The surface this binder covers is mostly helical and rich in glutamate and aspartate, with a few hydrophobic side chains, a histidine and the occasional arginine set among the acids. It belongs to a MafI family immunity protein from an Acidimicrobiia bacterium.

The target sequence: MECSTSLAGVSDPCGLNGCALPWSSCDTGGMSAVDYDDLRGRLMALLIGFGDRLTAEQSRLGHEFLDHNELGLALEIMADWLAEDSAAIADSEHDAMVRLAADMGMDDRVVRVLGDIPRSG

The starting design, a minibinder of 93 residues: SAVLYLSPGGALVLREERMIIVLEKVSDELYEATVIQRVEENGKPKHHVFRFIIYSDGSIEVDPESEPLDVLSEEDKERMYRFLREMFEIFRQ

The two are predicted to dock like this:
């Protein structure tokens, strides 16, 4: 997970309690405009909306990640599964996932994977 | 490069390039682990989900609901088990 250099001076935003804001929250400054409940709700809507484009096991694991507030992992693994199965997504779904990745300060990897997923329009 | 952290729900999470491990304490005697392993199959990435039960003495069993481990090379299995043992040692502290 990439931490912003603009976090200089905080005693340990990624140090001792470290990434006590786990993984996707190393840059708390980037998260100030978006709350976790909003992010979870947007991710849940996508997960439900993908329907049978995900298997029952994939959907269950996605729900587990969201329940544990592993929001970045949920987004990453959904993108990976859709790309693996060549399951087409709407432009609106793609754009929503890209915005989520940006709102969570996620690495470029997830955006590259999203670009590999086929589009239905 | 691997990142190890505690989730807000209290699970220990390891994330690295090809693998995610979530380790969760279920009871005083049992832990559960979920491993998501990315492997390349026929030129395409594929994720496999393995599940394990880890006892308080450190012994590890494959959960009956796990995907079969035989999709992994012996090298990848050894690497996965090494991470599971290391995470368990950290977590039970």
């Amino acid at each position: 997970m990439e931490c912003s250099t603009s976090l200089a001076g905080v005693s340990d935003p990624c140090g001792l309690n470290g990434c006590a804001l786990p993984w996707s929250s190393c840059d708390t400054g980037g998260m100030s405009a978006v709350d976790y409940d909003d992010l979870r709700g947007r991710l849940m809507a996508l997960l439900i909306g993908f329907g049978d484009r995900l298997t029952a096991e994939q959907s269950r694991l996605g729900h587990e990640f969201l329940d544990h507030n592993e929001l970045g992992l949920a987004l990453e693994i959904m993108a990976d599964w859709l790309a693996e199965d060549s399951a087409a997504i709407a432009d609106s779904e793609h754009d929503a996932m890209v915005r989520l990745a940006a709102d969570m300060g996620m690495d470029d990897r997830v955006v590259r994977v999203l670009g590999d997923i086929p589009r239905s329009g | 490069s691997a990142v190890l952290y505690l989730s807000p729900g209290g699970a220990l999470v390891l994330r690295e390039e090809r693998m995610i491990i979530v380790l969760e304490k279920v009871s005083d005697e049992l832990y559960e682990a979920t491993v998501i392993q990315r492997v390349e199959e026929n030129g395409k990435p594929k994720h496999h989900v393995f599940r394990f039960i880890i006892y308080s003495d450190g012994s590890i069993e494959v959960d009956p609901e796990s995907e079969p481990l035989d999709v992994l090379s012996e090298e990848d299995k050894e690497r996965m088990y090494r991470f599971l043992r290391e995470m368990f040692e950290i977590f039970r502290q």

Every structure here is computed, and every verdict on binding is drawn from those models rather than from measurement.

The binder presents five strands to the target. Each round mutates the template, meaning the best design so far, and is judged against it.

Good or bad for predicted binding: Arg38→Met with Arg51→Ser?

Result: Neither good nor bad. Binder Arg38, on strand 4, sits near the like charge of target Arg109, whereas methionine makes no lasting contact. On strand 5, Arg51 gives up a salt bridge to target Glu64, and serine only grazes Glu57. The binder shifts, and its Lys46 pairs with target Asp85. Gains and losses may cancel, and the template stays.

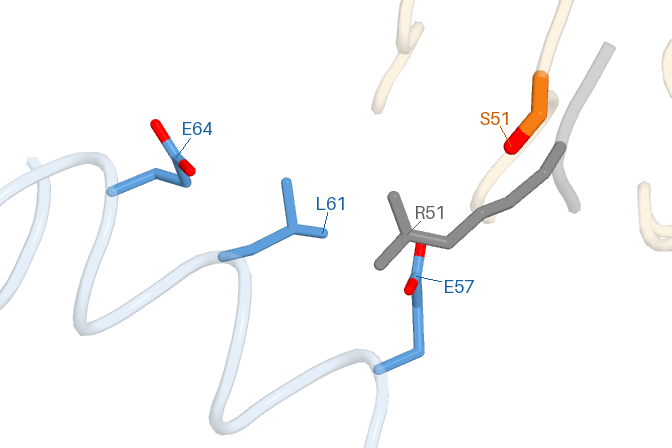
Arg51→Ser near target Glu57, Leu61 and Glu64, with the old side chain gray, the new one orange and target residues blue. Dashes in these pictures mark polar contacts in a single prediction; the text goes by what most predictions agree on, which may be fewer bonds.

How is the computed favourability of binding affected by Arg15→Glu, His47→Leu and Arg51→Asn?

Result: It goes down. Both arginines form salt bridges in the template, Arg15 on strand 2 with target Glu76 and Arg51 with Glu64. Binder His47, on strand 5, lies against target Ile77 and hydrogen bonds to Asp80 and Glu84, which a leucine side chain cannot do. The mutant has no reliable pose, so we cannot apportion blame.

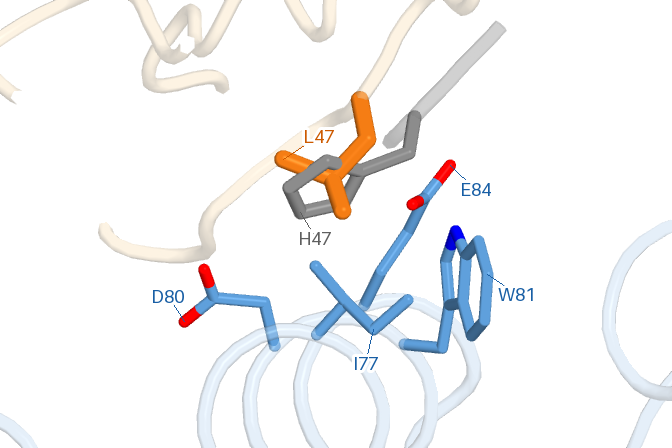
His47→Leu among target Ile77, Asp80, Trp81 and Glu84.

Is predicted binding lower or higher after Ser7→Gln, Ile20→Val and Arg38→Trp?

Result: Lower. Binder Ser7, on strand 1, rests on target Glu70, and Ile20, on strand 3, on Leu73. Valine may shorten that hydrophobic reach, while glutamine and tryptophan need more room. With the mutant's placement uncertain, these remain guesses.

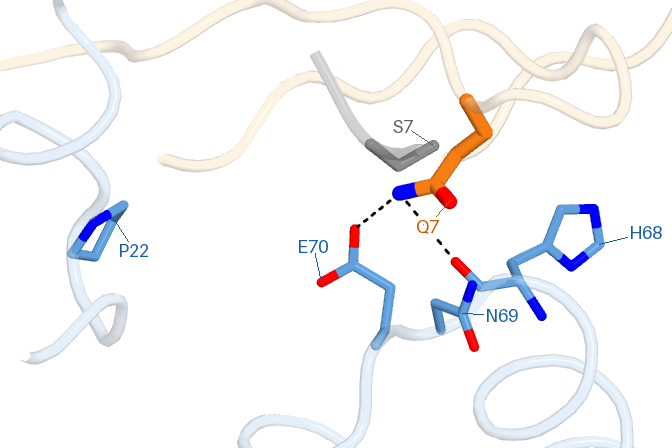
Ser7→Gln near target His68, Asn69 and Glu70.

Are Val13→Leu and Val22→Leu predicted to be good or bad for binding?

Result: Good. Binder Val13, on strand 2, only skims target Glu70 and Leu73, but the longer leucine settles against Glu70. On strand 3, position 22 trades a faint touch on target Phe65 for equally faint ones on Glu64 and His68. As the pose moves, binder Arg51 gains a salt bridge to target Glu57, and Ile36 leaves target Ile77. Extra reach plausibly helps, and both leucines enter the template.

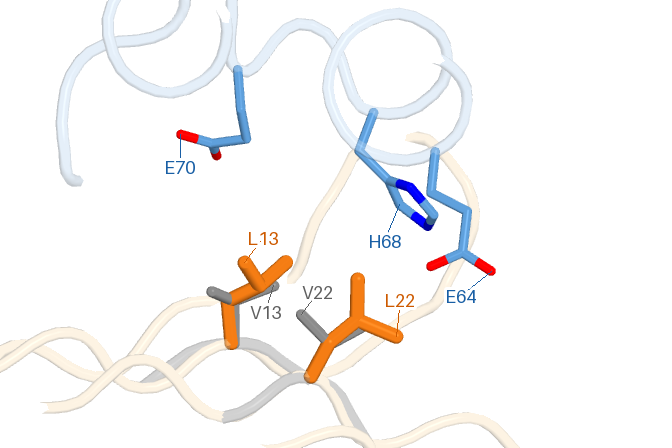
Val22→Leu and Val13→Leu by target Glu64, His68 and Glu70, with the old binder laid onto the new pose.

What do Arg15→Glu and Arg38→Thr do to the modelled favourability of binding?

Result: It goes down sharply, and no trustworthy pose emerges. Threonine removes a positive charge near target Arg109, which by itself seems harmless. Glutamate, however, puts an acid where binder Arg15 pairs with target Glu76. That reversal is the likelier culprit, though it is never tested alone.

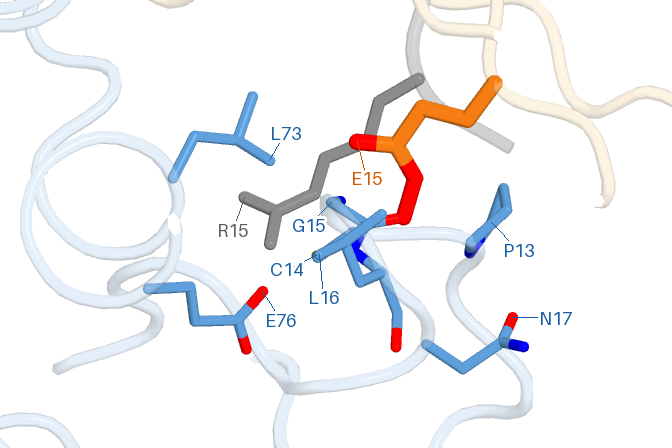
Arg15→Glu near target Pro13, Leu73 and Glu76.

Is binding expected to be lower or higher after Ala2→Phe and Lys46→Glu?

Result: Lower. Binder position 2, in a loop, has no steady partner either way. Lys46, on strand 5, brushes target Glu84, and in the shifted pose glutamate lies against it. More contact need not help when it brings two acids together, which may explain the decline.

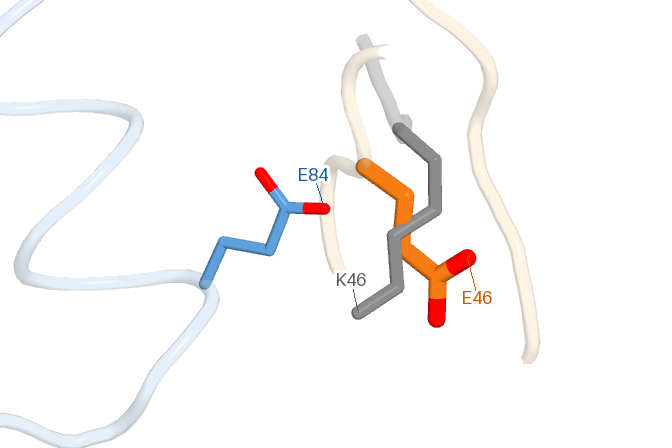
Lys46→Glu beside target Glu84.

Good or bad for binding in the model: Glu16→Gln with Leu22→Glu?

Result: Very bad. Binder Glu16, on strand 2, has no regular contact to lose. Leu22 sits at the edge of target Glu64 and His68, so glutamate would replace a hydrophobic side chain with a charge next to another acid. That is a reasonable suspect, although the mutant cannot be placed with confidence.

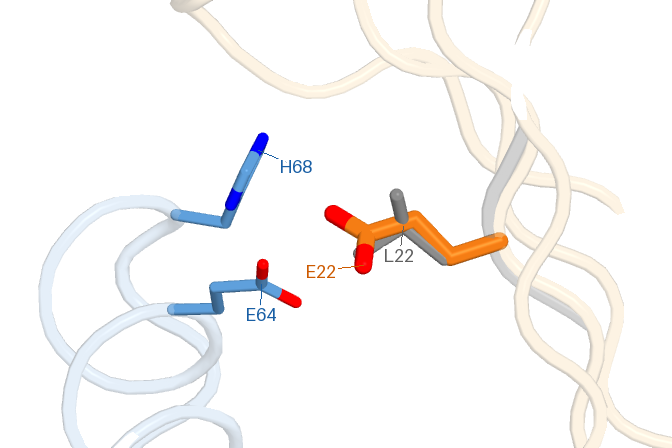
Leu22→Glu by target Glu64 and His68, with the variant laid onto the earlier design's pose.

How does the predicted favourability of binding respond to Tyr5→Leu and Glu17→Asp?

Result: It goes down. Binder Tyr5, on strand 1, lies against target Thr5 and Glu70 and hydrogen bonds to the latter. Leucine keeps only the packing on Glu70, suggesting that a polar tip matters here. Loop position 17 has no stable contact before or after. The pose also moves, and binder Thr34 replaces Val49 against target Leu61.

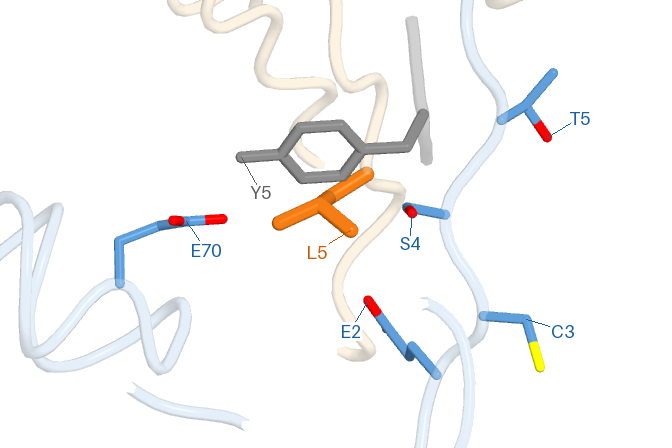
Tyr5→Leu near target Thr5 and Glu70.

Lower or higher predicted binding after Ala2→Phe, Arg15→Met and Glu17→Ala?

Result: Lower. Both loop positions stay disengaged, while methionine loses Arg15's salt bridge to target Glu76. The binder shifts, losing hydrogen bonds from its Tyr5 to target Glu70 and its Glu24 to His68, along with Val49's contact with target Glu57. Length without positive charge appears insufficient at position 15.

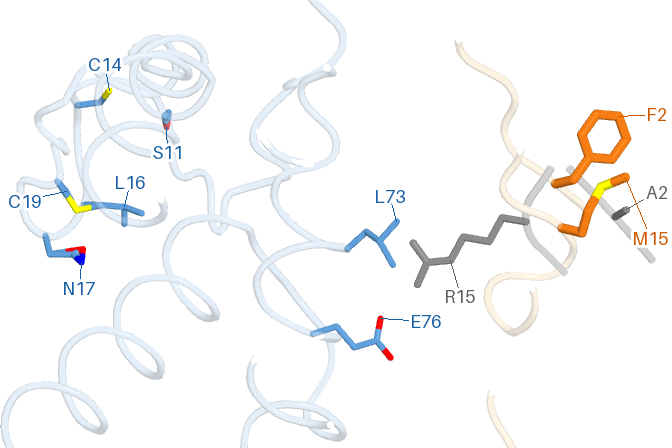
Arg15→Met and Ala2→Phe, with target residues including Leu73 and Glu76.

Should we expect Ala11→Val and Lys46→Ile to be good or bad for binding?

Result: Bad. Binder Ala11, on strand 2, just reaches target His68, and Lys46 just reaches Glu84. Valine could crowd the first site, and isoleucine removes a favourable charge from the second. These light contacts explain little, and the model offers no dependable pose.

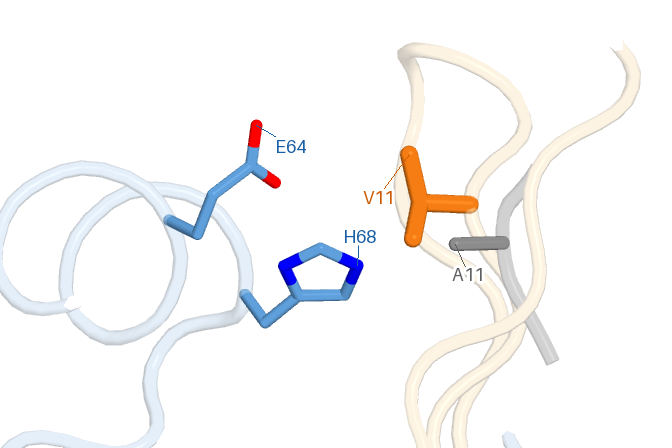
Ala11→Val near target Glu64 and His68.

How is the computed favourability of binding affected by Ala2→Gln and Met19→Glu?

Result: It goes down. Neither the loop position nor binder position 19, on strand 3, holds a contact before or after. Yet the pose shifts, and binder Arg51 loses its salt bridge to target Glu57. The effect seems indirect, and the contacts do not reveal its cause.

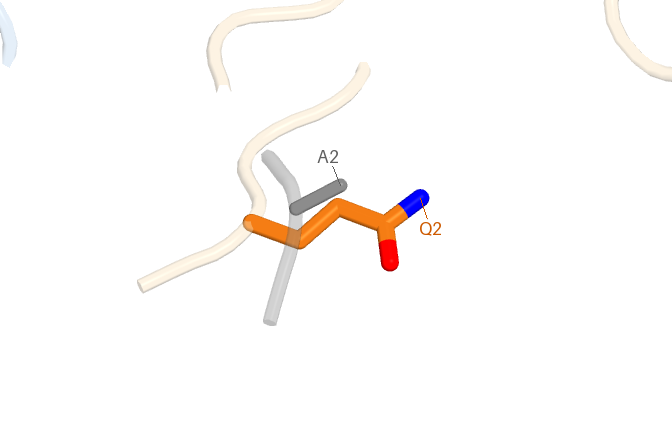
Ala2→Gln with the old binder laid onto the new pose and no target residue close enough to draw.

Is modelled binding lower or higher after Leu6→Ala and Ala11→Gly?

Result: Lower. Binder position 6, on strand 1, has no consistent target partner, and position 11 still only grazes target His68, though the pose moves. Contacts give no explanation. Trimming a leucine and introducing a flexible glycine might loosen the binder's own sheet.

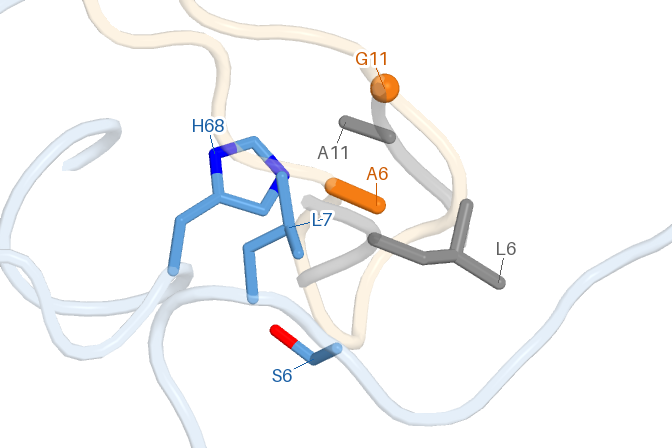
Leu6→Ala and Ala11→Gly with target Ser6, Leu7 and His68.

Good or bad for predicted binding: Tyr5→Arg with Thr34→Val?

Result: Very good. Arginine gives up tyrosine's packing but replaces its hydrogen bond to target Glu70 with a salt bridge. On strand 4, valine packs against target Leu61, which threonine hardly reaches. Each suits its partner, charge to charge and hydrocarbon to hydrocarbon, so the credit cannot be divided.

The binder also resettles. Its Gly9 forms a backbone hydrogen bond with target His68, Leu22 meets the same histidine, Leu13 replaces Ile20 on target Leu73, and Arg38 moves clear of target Arg109. Both mutations are carried forward.

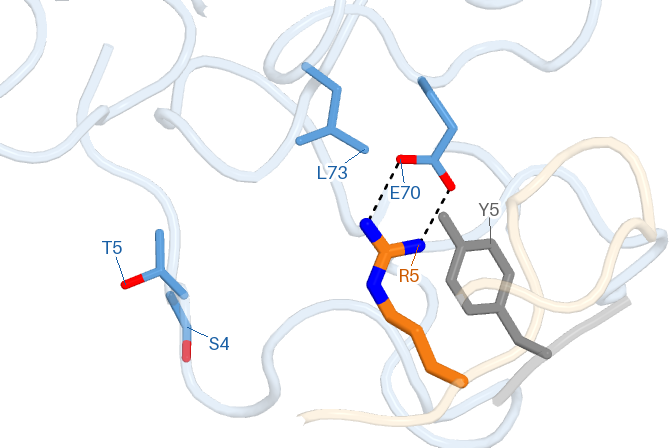
Tyr5→Arg near target Thr5, Glu70 and Leu73.

What happens to the predicted favourability of binding with Leu30→Ile, Val34→Gly and His47→Ser?

Result: It goes up. Binder position 30, on strand 4, remains out of contact, and glycine surrenders most of the packing on target Leu61. Serine loses histidine's packing on target Ile77, Asp80 and Glu84, but keeps the hydrogen bonds to Glu84 and adds one involving backbone with Trp81.

In the new pose, binder Ile20 meets target Phe65, Leu22 moves from target His68 to Glu64, and Glu32 pairs with target Arg60, while Glu24 loses its hydrogen bond to His68. Smaller side chains may let the sheet seat better. All three mutations join the template.

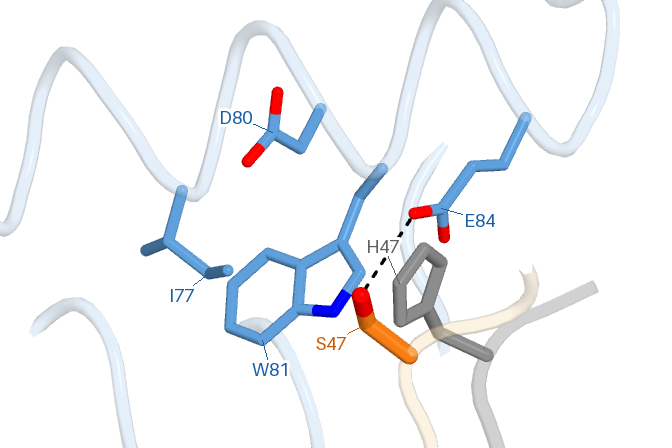
His47→Ser among target Ile77, Asp80, Trp81 and Glu84.

Is binding predicted to be lower or higher after Val35→Ile and Arg38→Leu?

Result: Lower. In this template, binder Arg38 forms salt bridges with target Asp80 and Glu84, despite lying near Arg109 again. Leucine loses both, and isoleucine loses Val35's slight touch on target Leu61. The shift also pulls binder Val49 off target Gln58 and Leu61 and brings Glu24 near target Glu64. Arg38 seemed dispensable in the first round, so its value probably depends on the pose.

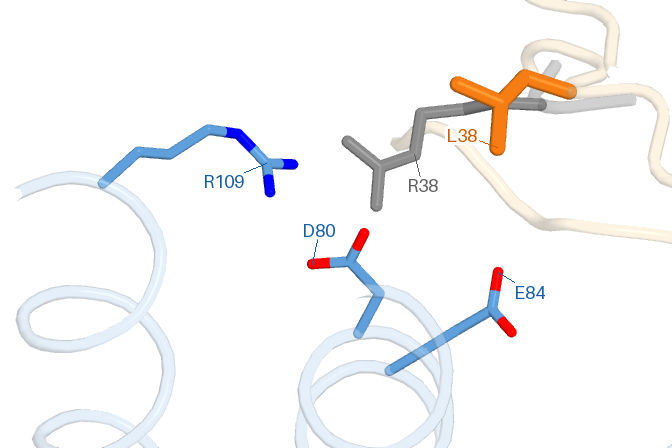
Arg38→Leu near target Asp80, Glu84 and Arg109.

Does the model find Leu22→Phe and Arg51→Asn good or bad for binding?

Result: Very bad. Binder Leu22 rests on target Glu64 and Phe65, whereas phenylalanine contacts Phe65 and His68. Asparagine hydrogen bonds to target Arg60 but forfeits Arg51's salt bridge to Glu64. The binder moves, separating its Ile20 from target Phe65 and its Glu32 from Arg60. An earlier design tolerates serine at 51, so the bulky ring may well share the blame.

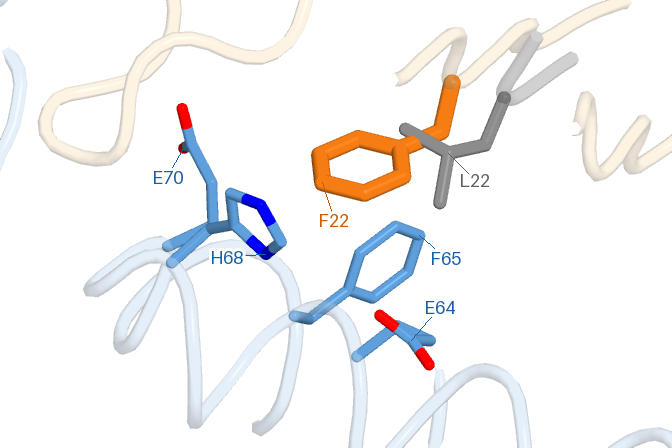
Leu22→Phe among target Glu64, Phe65, His68 and Glu70.

How is the expected favourability of binding affected by Leu4→Ala and Leu22→Ala?

Result: It falls steeply, leaving no credible pose. Binder Leu4, on strand 1, only skims target Pro13, but Leu22 packs on Glu64 and Phe65. Alanine probably leaves a gap there, and losing two leucines could also weaken the fold.

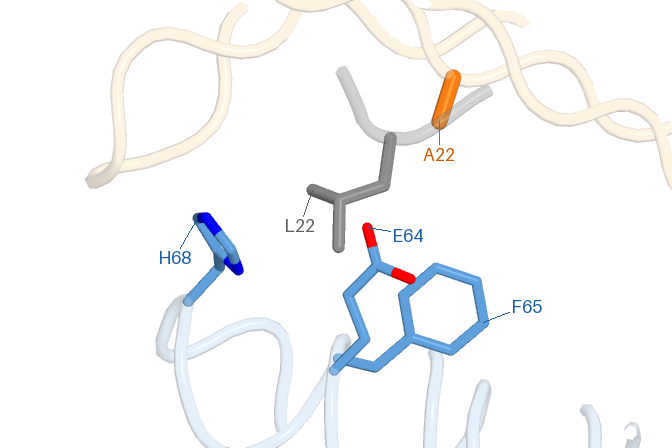
Leu22→Ala beside target Glu64, Phe65 and His68.

Is computed binding lower or higher after Pro8→Asn and Glu24→Phe?

Result: Neither; essentially the same. Binder Pro8, in a loop, rests on target Asn69, while asparagine meets His68 and hydrogen bonds to the backbone of Asp67. On strand 3, phenylalanine keeps Glu24's contact with target His68 and adds Glu64. Binder Leu6 and Leu13 gain packing on target Glu70, but Arg5 loses its salt bridge there, and Val49 leaves target Gln58 and Leu61. The exchange appears even, and the template stands.

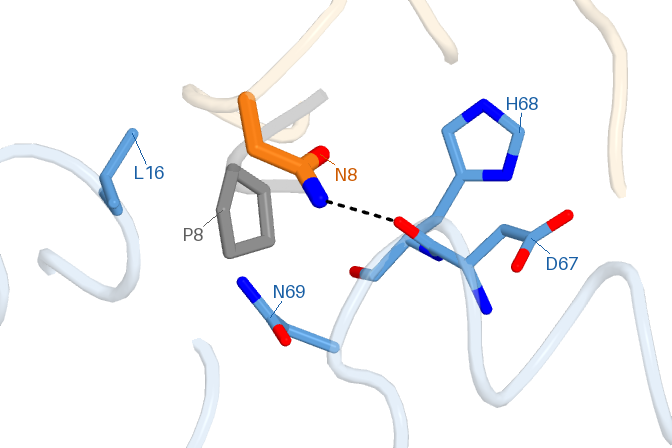
Pro8→Asn near target Asp67, His68 and Asn69.

Good or bad for predicted binding: Gly9→Arg with Lys46→Pro?

Result: Very bad. Binder Gly9 sits in a loop that brushes target His68, where arginine may not fit. Proline removes Lys46's salt bridge to target Asp85 and tends to disrupt a strand. No convincing pose remains to distinguish these explanations.

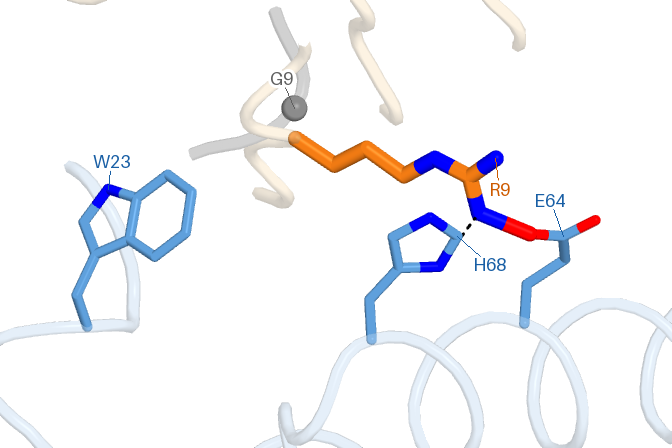
Gly9→Arg near target Trp23, Glu64 and His68.

The best design is therefore the template from round 14, carrying Tyr5→Arg, Val13→Leu, Val22→Leu, Leu30→Ile, Thr34→Gly and His47→Ser. It is predicted to bind far better than the start, with a confidently modelled interface.

Its sequence: SAVLRLSPGGALLLREERMIILLEKVSDEIYEAGVIQRVEENGKPKSHVFRFIIYSDGSIEVDPESEPLDVLSEEDKERMYRFLREMFEIFRQ

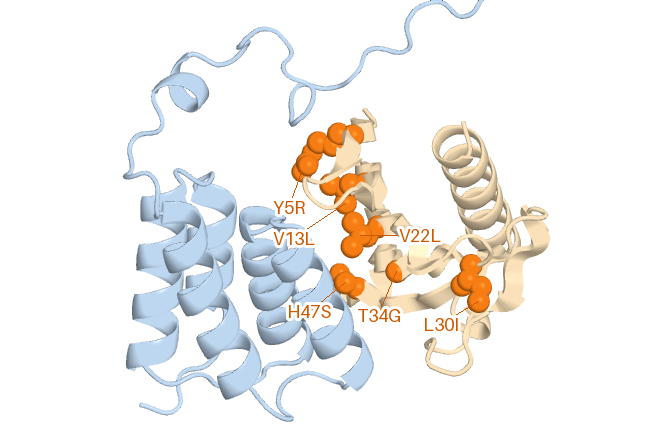
The whole final complex, with the target pale blue, the binder pale orange and side chains that differ from the start as orange spheres.

What does this target want from a binder? The predictions favor positive side chains facing its acids: binder Arg5 at target Glu70, Arg15 at Glu76, Arg38 at Asp80 and Glu84, Lys46 at Asp85, and Arg51 at Glu64. Every design that replaces Arg15 or Lys46 fares worse, while the bridges from 5 and 51 can sometimes be traded for other contacts. An acid has a place opposite a target base, as with binder Glu32 and Glu65 at Arg60.

Between these charges, the models favor medium aliphatic side chains at binder positions 13, 20, 22, 36 and 49, covering target Leu61, Phe65, Leu73, Ile77 and Trp81. They prefer small residues at 9 and 11, accept glycine at 34, and favor a hydrogen-bonding side chain such as serine at 47. Since mutations always come in groups, each preference is an inference. On that footing, avoid acids facing acids, proline in a contact strand, and a charged, tiny or aromatic replacement for the binder's Leu22.